# Fitting a helical minibinder to a RelA/SpoT family protein

This site asks a binder to cover a greasy patch while negotiating the charges around it. The target, a RelA/SpoT family protein from Bacteroidota, presents helical valine, isoleucine and leucine side chains alongside histidines, carboxylates and a basic loop. Covering the hydrocarbon risks stripping water from polar groups that then need partners.

Target sequence: MPTQDIEIEKKALAKEYKELLRISYQSLSKEDKKLIRKAFDYAVDAHQHQRRKSGEAYIFHPIAVAKIVAAEIGLDAISIASALIHDVVEDNSDHTLEKIKNEFGEKLQKLLMV

Starting binder, 69 residues: SLAALEAELARTLAAIERSIQNFRSRVRKLREDGRLTDPPAFPVFRDLFADQEALYDQRKDVIVAIRRQ

Co-folded model of the target and the binder:
């Protein structure tokens, strides 16, 4: 992948992360931000080689879904994190439900099992 | 035809918005009923994720088809 495309994508991803936090309705604790960041980084890594036929990076789809969740009153950081990683298991055998449980806990794993 | 594909794109975008509004409505009802908890909330998230995944794929397919015109 060309180095310029990587840097443009990194800037776009950083912007999306900041926007995700900005639109979150609930106050995010320090632990909440750590969880969301961990899920964000996990999803970026898992999808880093996925491109749509149009050439667009696949990762921006889970980010868009996470923003829908983050904007809704009464939802928590685990819900936001689950939206970020909801496609990871289907897309990569390296990202099993057992790995998700180990990294993020059983509650998040259960949201993905449906 | 191009016109048919553009109409399909518009319908897909509208379906995406309806899915979002349905998600919001279901979350609000659960909250009002005091049932915004793990078991009752799971189907609401499942439906959002499934809807958005399917509609995202549909939108992508239509955009590719438009570009081939």
């Amino acid at each position: 992948m060309p180095t310029q495309d990587i840097e443009i994508e990194k800037k776009a991803l950083a912007k999306e992360y900041k926007e995700l936090l900005r639109i979150s309705y609930q106050s995010l604790s320090k632990e909440d931000k750590k969880l969301i960041r961990k899920a964000f980084d996990y999803a970026v890594d898992a999808h880093q080689h996925q491109r749509r036929k149009s050439g667009e990076a696949y990762i921006f789809h889970p980010i868009a879904v996470a923003k829908i969740v983050a904007a809704e009153i009464g939802l928590d950081a685990i819900s936001i994190a689950s939206a970020l990683i909801h496609d990871v298991v289907e897309d990569n055998s390296d990202h099993t439900l057992e790995k998700i449980k180990n990294e993020f806990g059983e509650k998040l794993q259960k949201l993905l099992m449906v | 035809s191009l016109a048919a594909l553009e109409a399909e794109l518009a319908r897909t975008l509208a379906a995406i918005e309806r899915s979002i509004q349905n998600f919001r409505s279901r979350v609000r009802k659960l909250r009002e009923d005091g049932r915004l908890t793990d078991p009752p909330a799971f189907p609401v998230f499942r439906d959002l994720f499934a809807d958005q995944e399917a509609l995202y794929d549909q939108r992508k397919d239509v955009i590719v088809a438009i570009r081939r015109q």

The binder's first helix lies against target I68, V69, E72 and L75. Its second runs from target L111, past V65 and H86, to the loop carrying R52. All structures and binding changes here are computed predictions, not measurements.

## 1. F45->L

When introduced into this binder, F45->L is predicted to impair binding. Binder F45 rests against target V69, L75, S79 and L111, and with leucine there the complex has no reliable arrangement. The smaller side chain may leave this patch underfilled in the starting context. The start remains the running best.

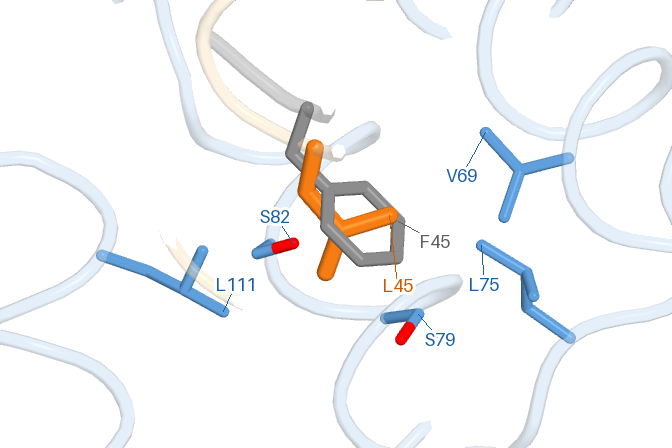
Binder F45->L, with the old side chain gray, the new one orange, and target V69, L75, S79 and L111 blue. These views use one predicted model apiece and draw its polar contacts as dashes; the description keeps to bonds found in a majority of the models.

## 2. Y56->R

What Y56->R produces is much weaker predicted binding. The binder's tyrosine lies against target R52, Y58 and H61, whereas the arginine variant cannot be placed with confidence. Losing an aromatic face and bringing a positive charge toward target R52 could both contribute. The mutation is dropped.

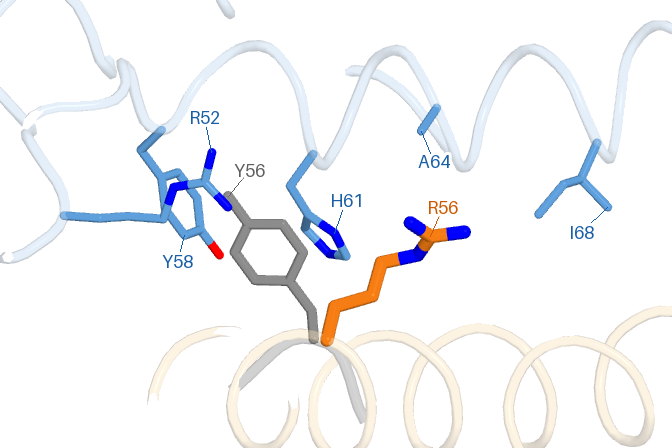
Binder Y56->R, laid onto the earlier design's pose, near target R52, Y58 and H61.

## 3. E53->D

The binder with E53->D should bind the target far more avidly than the running best. Binder E53 sits close to the like charges of target D87 and E90. Aspartate, one methylene shorter, hydrogen bonds to target H61 and H86 and, in this model, stands clear of E90, though still near D87. Better placement of the carboxylate plausibly helps in this background, and D53 is carried forward.

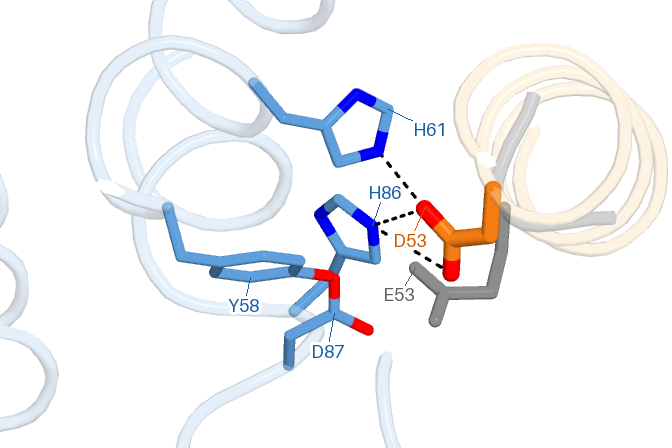
Binder E53->D beside target Y58, H61, H86 and D87.

## 4. R28->K/Q52->I

Grafting R28->K/Q52->I onto the running best is expected to loosen its grip greatly. Binder R28 forms a salt bridge with target E72, while binder Q52 leans on target V65 and I68. Lysine keeps the charge with less reach, and isoleucine adds branching near the backbone. Without a trustworthy pose or separate variants, I cannot assign the loss to either, and neither is kept.

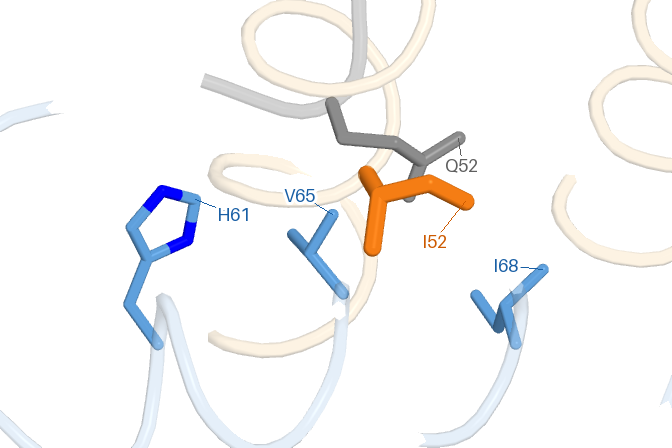
Binder Q52->I near target H61, V65 and I68.

## 5. R24->K/F49->L

If R24->K/F49->L is engineered into this binder, the target should find it a looser partner. Binder K24 touches target E72 just as the arginine does. Binder L49 retains target A83 and H86 but loses the ring's contacts with V65 and S82. That is a possible cause, though the two mutations are not separated. Both are dropped.

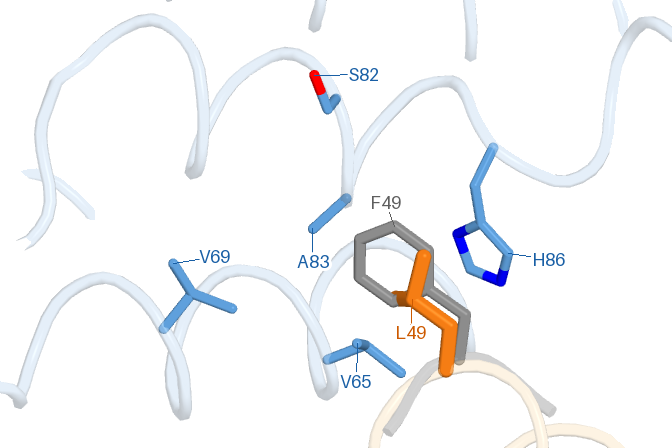
Binder F49->L among target V65, S82, A83 and H86.

## 6. F45->L/L48->F

When F45->L/L48->F is applied, contact with the target should strengthen. Binder L45 gives up target L75 but keeps V69, S79 and L111. Binder position 48, which as leucine reaches only target I68, now spans V65, I68 and V69.

F45->L alone is unfavorable in the starting design, so the new ring a helical turn away probably compensates for it, although binder D53 is now present too. The pair joins the running best.

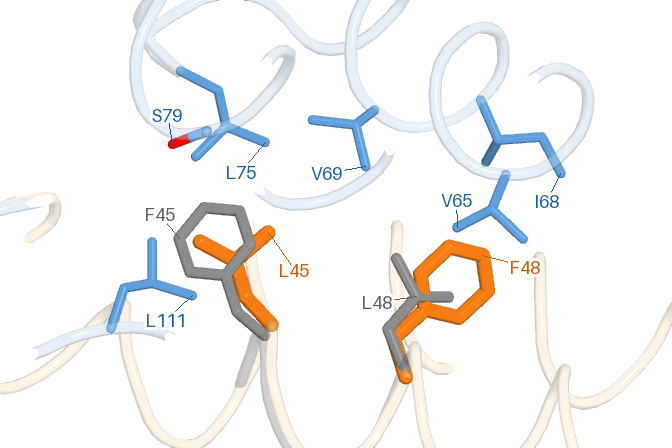
Binder F45->L/L48->F against target V65, I68, V69, S79 and L111.

## 7. F49->W

Introduced into this binder, F49->W is predicted to impair binding severely. The indole keeps target S82, A83 and H86, loses V65, and reaches L111 and L112. Contacts along the first helix shift as well, and binder R28 loses its salt bridge to target E72. I suspect the larger ring fits only by displacing the binder. Phenylalanine stays.

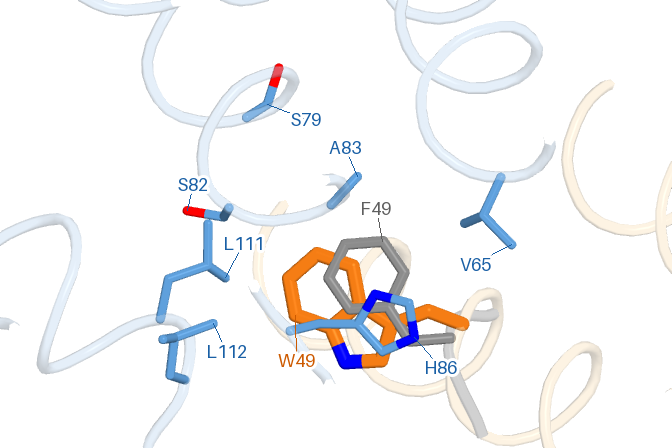
Binder F49->W among target V65, S82, A83, H86, L111 and L112.

## 8. K60->D

What K60->D produces, where the target is concerned, is tighter modelled binding. Binder K60 lies against target R52, placing two positive groups together. Aspartate preserves the contact, makes it a salt bridge, and adds a hydrogen bond to target S54. Charge complementarity with this loop is the likely explanation, and D60 is carried forward.

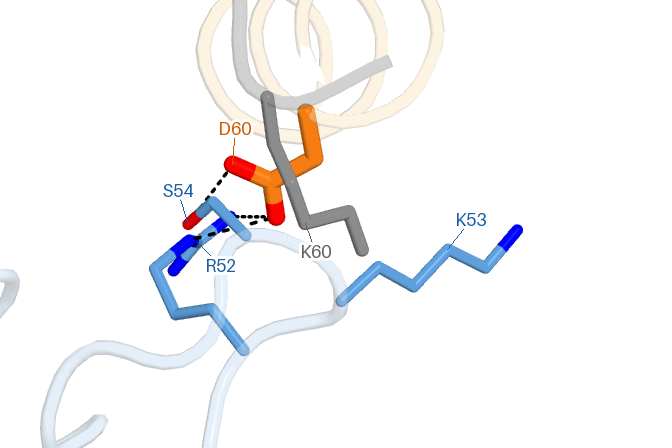
Binder K60->D beside target R52, K53 and S54.

## 9. R46->L/R67->Y

The binder with R46->L/R67->Y should bind less avidly than the running best. Binder R46 hydrogen bonds to the target backbone at K110, L111 and M113, and binder R67 does so at S54. Leucine offers only packing against target L111, and tyrosine just grazes S54. Polar contacts thus disappear at both ends of the helix, but their individual costs are unresolved. The pair is dropped.

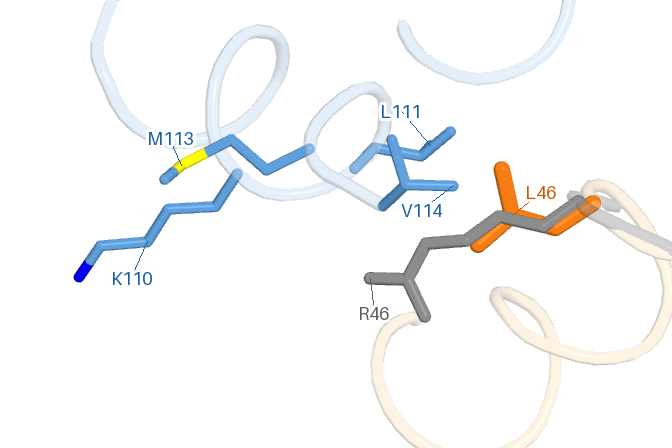
Binder R46->L near target K110, L111, M113 and V114.

## 10. D53->E

Grafting D53->E onto the running best leaves its predicted grip about the same. The glutamate forfeits the hydrogen bonds to target H61 and H86 and stays near D87 and E90. This reverses the large gain's mutation from variant 3 at no evident cost, which the local contacts do not explain. Perhaps the mutations adopted since make the interface less reliant on this position. Binder D53 is retained.

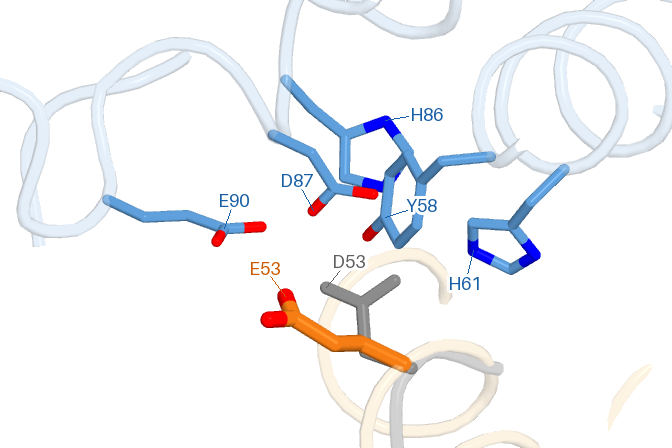
Binder D53->E beside target H61, H86, D87 and E90.

## 11. F23->W/D60->H

With F23->W/D60->H engineered in, the target is expected to find this binder a looser partner. Binder W23 adds target E72 and L75 to the existing contacts with I68 and V69. Binder H60 still touches target R52 and S54, but without the salt bridge or hydrogen bond. Losing those would fit variant 8, though the bulkier tryptophan may share the blame. Neither mutation is kept.

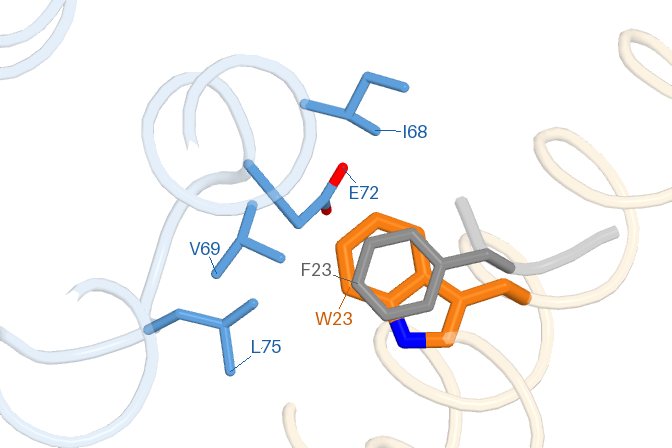
Binder F23->W against target I68, V69, E72 and L75.

## 12. T37->V/Y56->W

When T37->V/Y56->W is applied, binding should persist essentially unchanged. Binder position 37, in the loop, makes no lasting target contact with either side chain. Binder W56 keeps the tyrosine's contact with target H61 and adds packing and a backbone hydrogen bond to R52. Set beside variant 2, this suggests that another aromatic residue is acceptable where arginine is not. The running best stands.

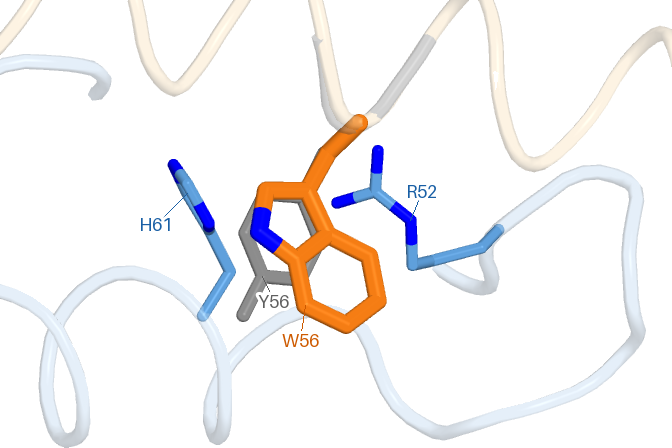
Binder Y56->W beside target R52 and H61.

## 13. I20->T/P43->A

When introduced into this binder, I20->T/P43->A has no appreciable effect on computed binding. Binder T20, in the first helix, still meets target I68 despite being smaller and more polar. Binder position 43, early in the second helix, has no consistent target partner as proline or alanine. Both mutations appear tolerated together, but neither is adopted.

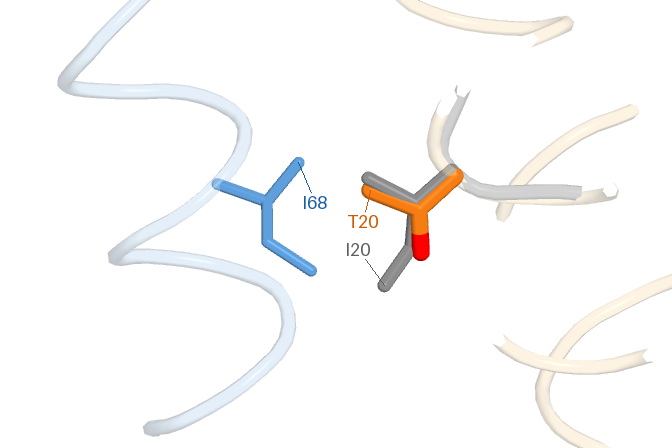
Binder I20->T next to target I68.

## 14. V64->N

What V64->N produces is practically unaltered predicted binding. Binder V64, late in the second helix, rests on target K53, and asparagine instead hydrogen bonds to that residue's backbone. Trading a small packing contact for a bond that competes with water may simply come out even. Valine stays.

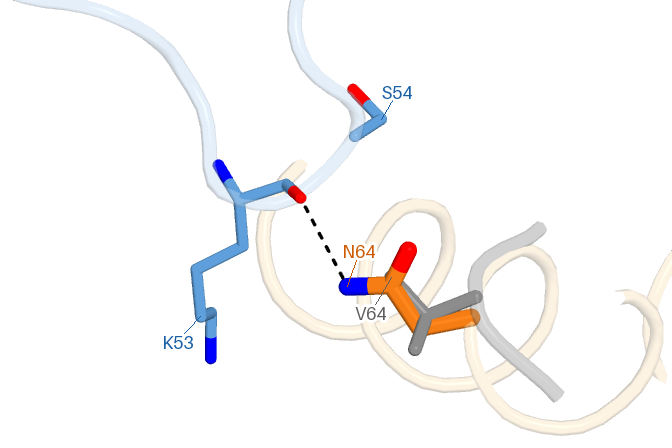
Binder V64->N beside target K53 and S54.

## 15. D53->Y

The binder with D53->Y should bind about as avidly as the running best. Tyrosine gives up the hydrogen bonds to target H61 and H86, lies along D87, E90 and D91, and hydrogen bonds to D91. Binder D57 also switches its salt bridge from target R52 to K53. Relief of charge repulsion may offset the lost bonds, or the position may now be permissive, as variant 10 suggests. Aspartate is retained.

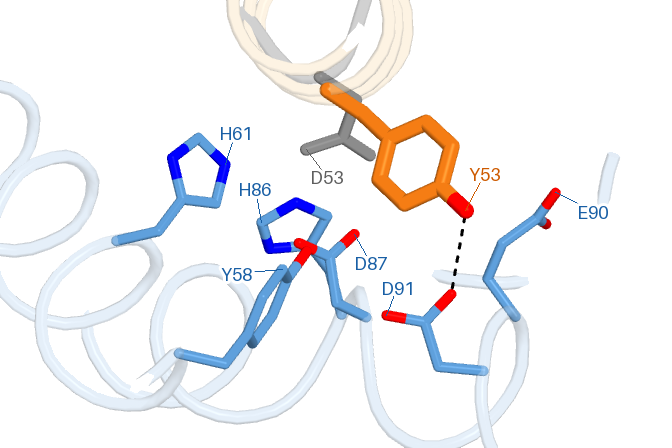
Binder D53->Y among target H61, H86, D87, E90 and D91.

## 16. V27->Y/R46->E

Grafting V27->Y/R46->E onto the running best loosens its modelled grip. Binder Y27 keeps target E72 and L75 and adds hydrogen bonds to the backbone of I73, G74 and L75, but binder F23 loses target V69 and binder L36 loses target G74. Binder E46 merely brushes target K110 and L111. The tyrosine may disturb its neighbors, or the carboxylate may be unwelcome near backbone carbonyls. Both are dropped.

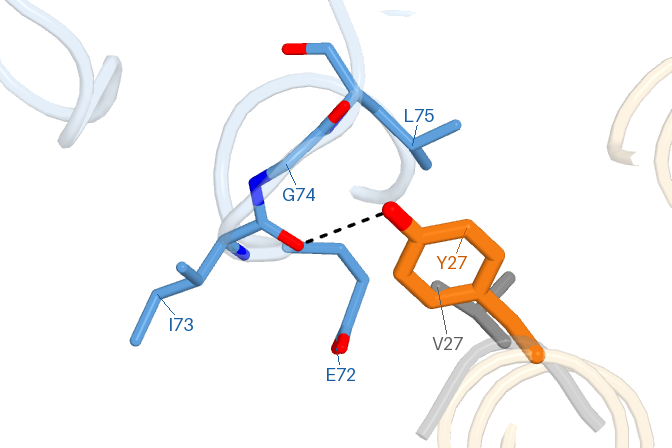
Binder V27->Y against target E72, I73, G74 and L75.

## 17. F49->M

If F49->M is engineered into this binder, the target should find it much the same partner. Methionine holds target A83 and H86 while losing V65 and S82. Leucine loses those same contacts in variant 5, so their loss alone does not explain that result. Methionine's flexibility, the different background or the accompanying R24->K in that variant could account for the difference. Binder F49 remains.

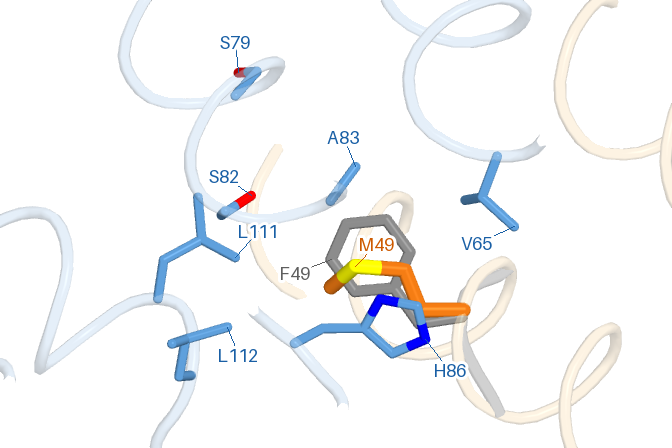
Binder F49->M among target V65, S82, A83 and H86.

## 18. R46->A

When R46->A is applied, binding is expected to hold roughly steady. The hydrogen bonds to the backbone of target K110, L111 and M113 vanish, while binder A46 and F42 settle against target V114. The arginine therefore looks dispensable, and the losses in variants 9 and 16 more likely involve the partner mutations or the particular replacements at binder position 46. The mutation is not adopted.

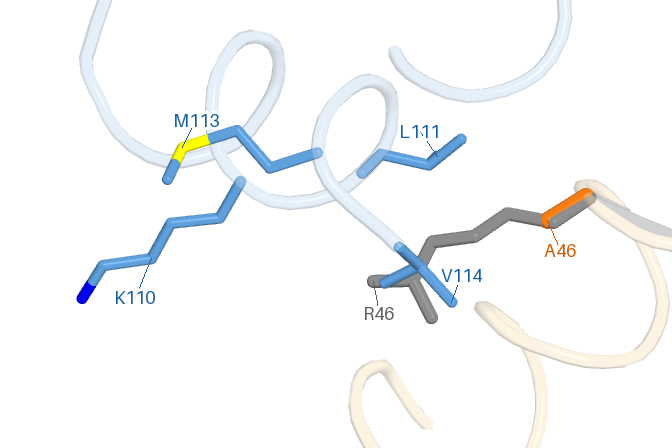
Binder R46->A near target K110, L111, M113 and V114.

## The resulting design

The best design overall is variant 8, which carries F45->L/L48->F/E53->D/K60->D. It is predicted to bind far better than the start, with a confidently modelled interface.

Final binder: SLAALEAELARTLAAIERSIQNFRSRVRKLREDGRLTDPPAFPVLRDFFADQDALYDQRDDVIVAIRRQ

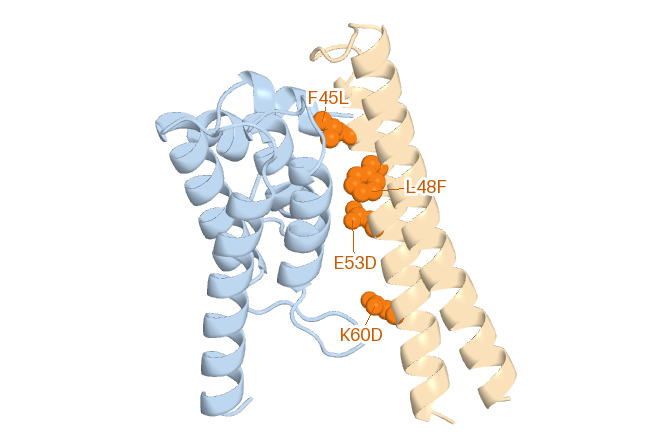
The whole final complex, with the target pale blue, the binder pale orange, and side chains that differ from the start as orange spheres.

## What this target wants from a binder

The predictions favor a hydrophobic center with carefully distributed bulk. Binder L45 and F48 together cover target V65, I68, V69 and L111, supported by binder F23 and V27 from the first helix. Binder position 49, against target A83 and H86, accepts phenylalanine or methionine.

Around that center, they favor an aromatic residue at binder position 56 against target H61, and aspartate at binder position 60 facing target R52 and S54. Aspartate at binder position 53 helps greatly in the starting background, although glutamate and tyrosine do about as well in the final one. Binder R24 and R28 pair with target E72 in the final model, but neither is tested alone. Binder positions 20, 37, 43 and 64 tolerate the replacements tried, and 46 tolerates alanine.

The predictions argue most clearly against tryptophan at binder position 49, positive charge at 56 or 60 beside the target's basic loop, and leucine at 45 without the ring at 48. They also disfavor variants with larger aromatics at binder 23 or 27, and the pairs R28->K/Q52->I, R24->K/F49->L and R46->L/R67->Y, though in none of these can a single mutation be blamed.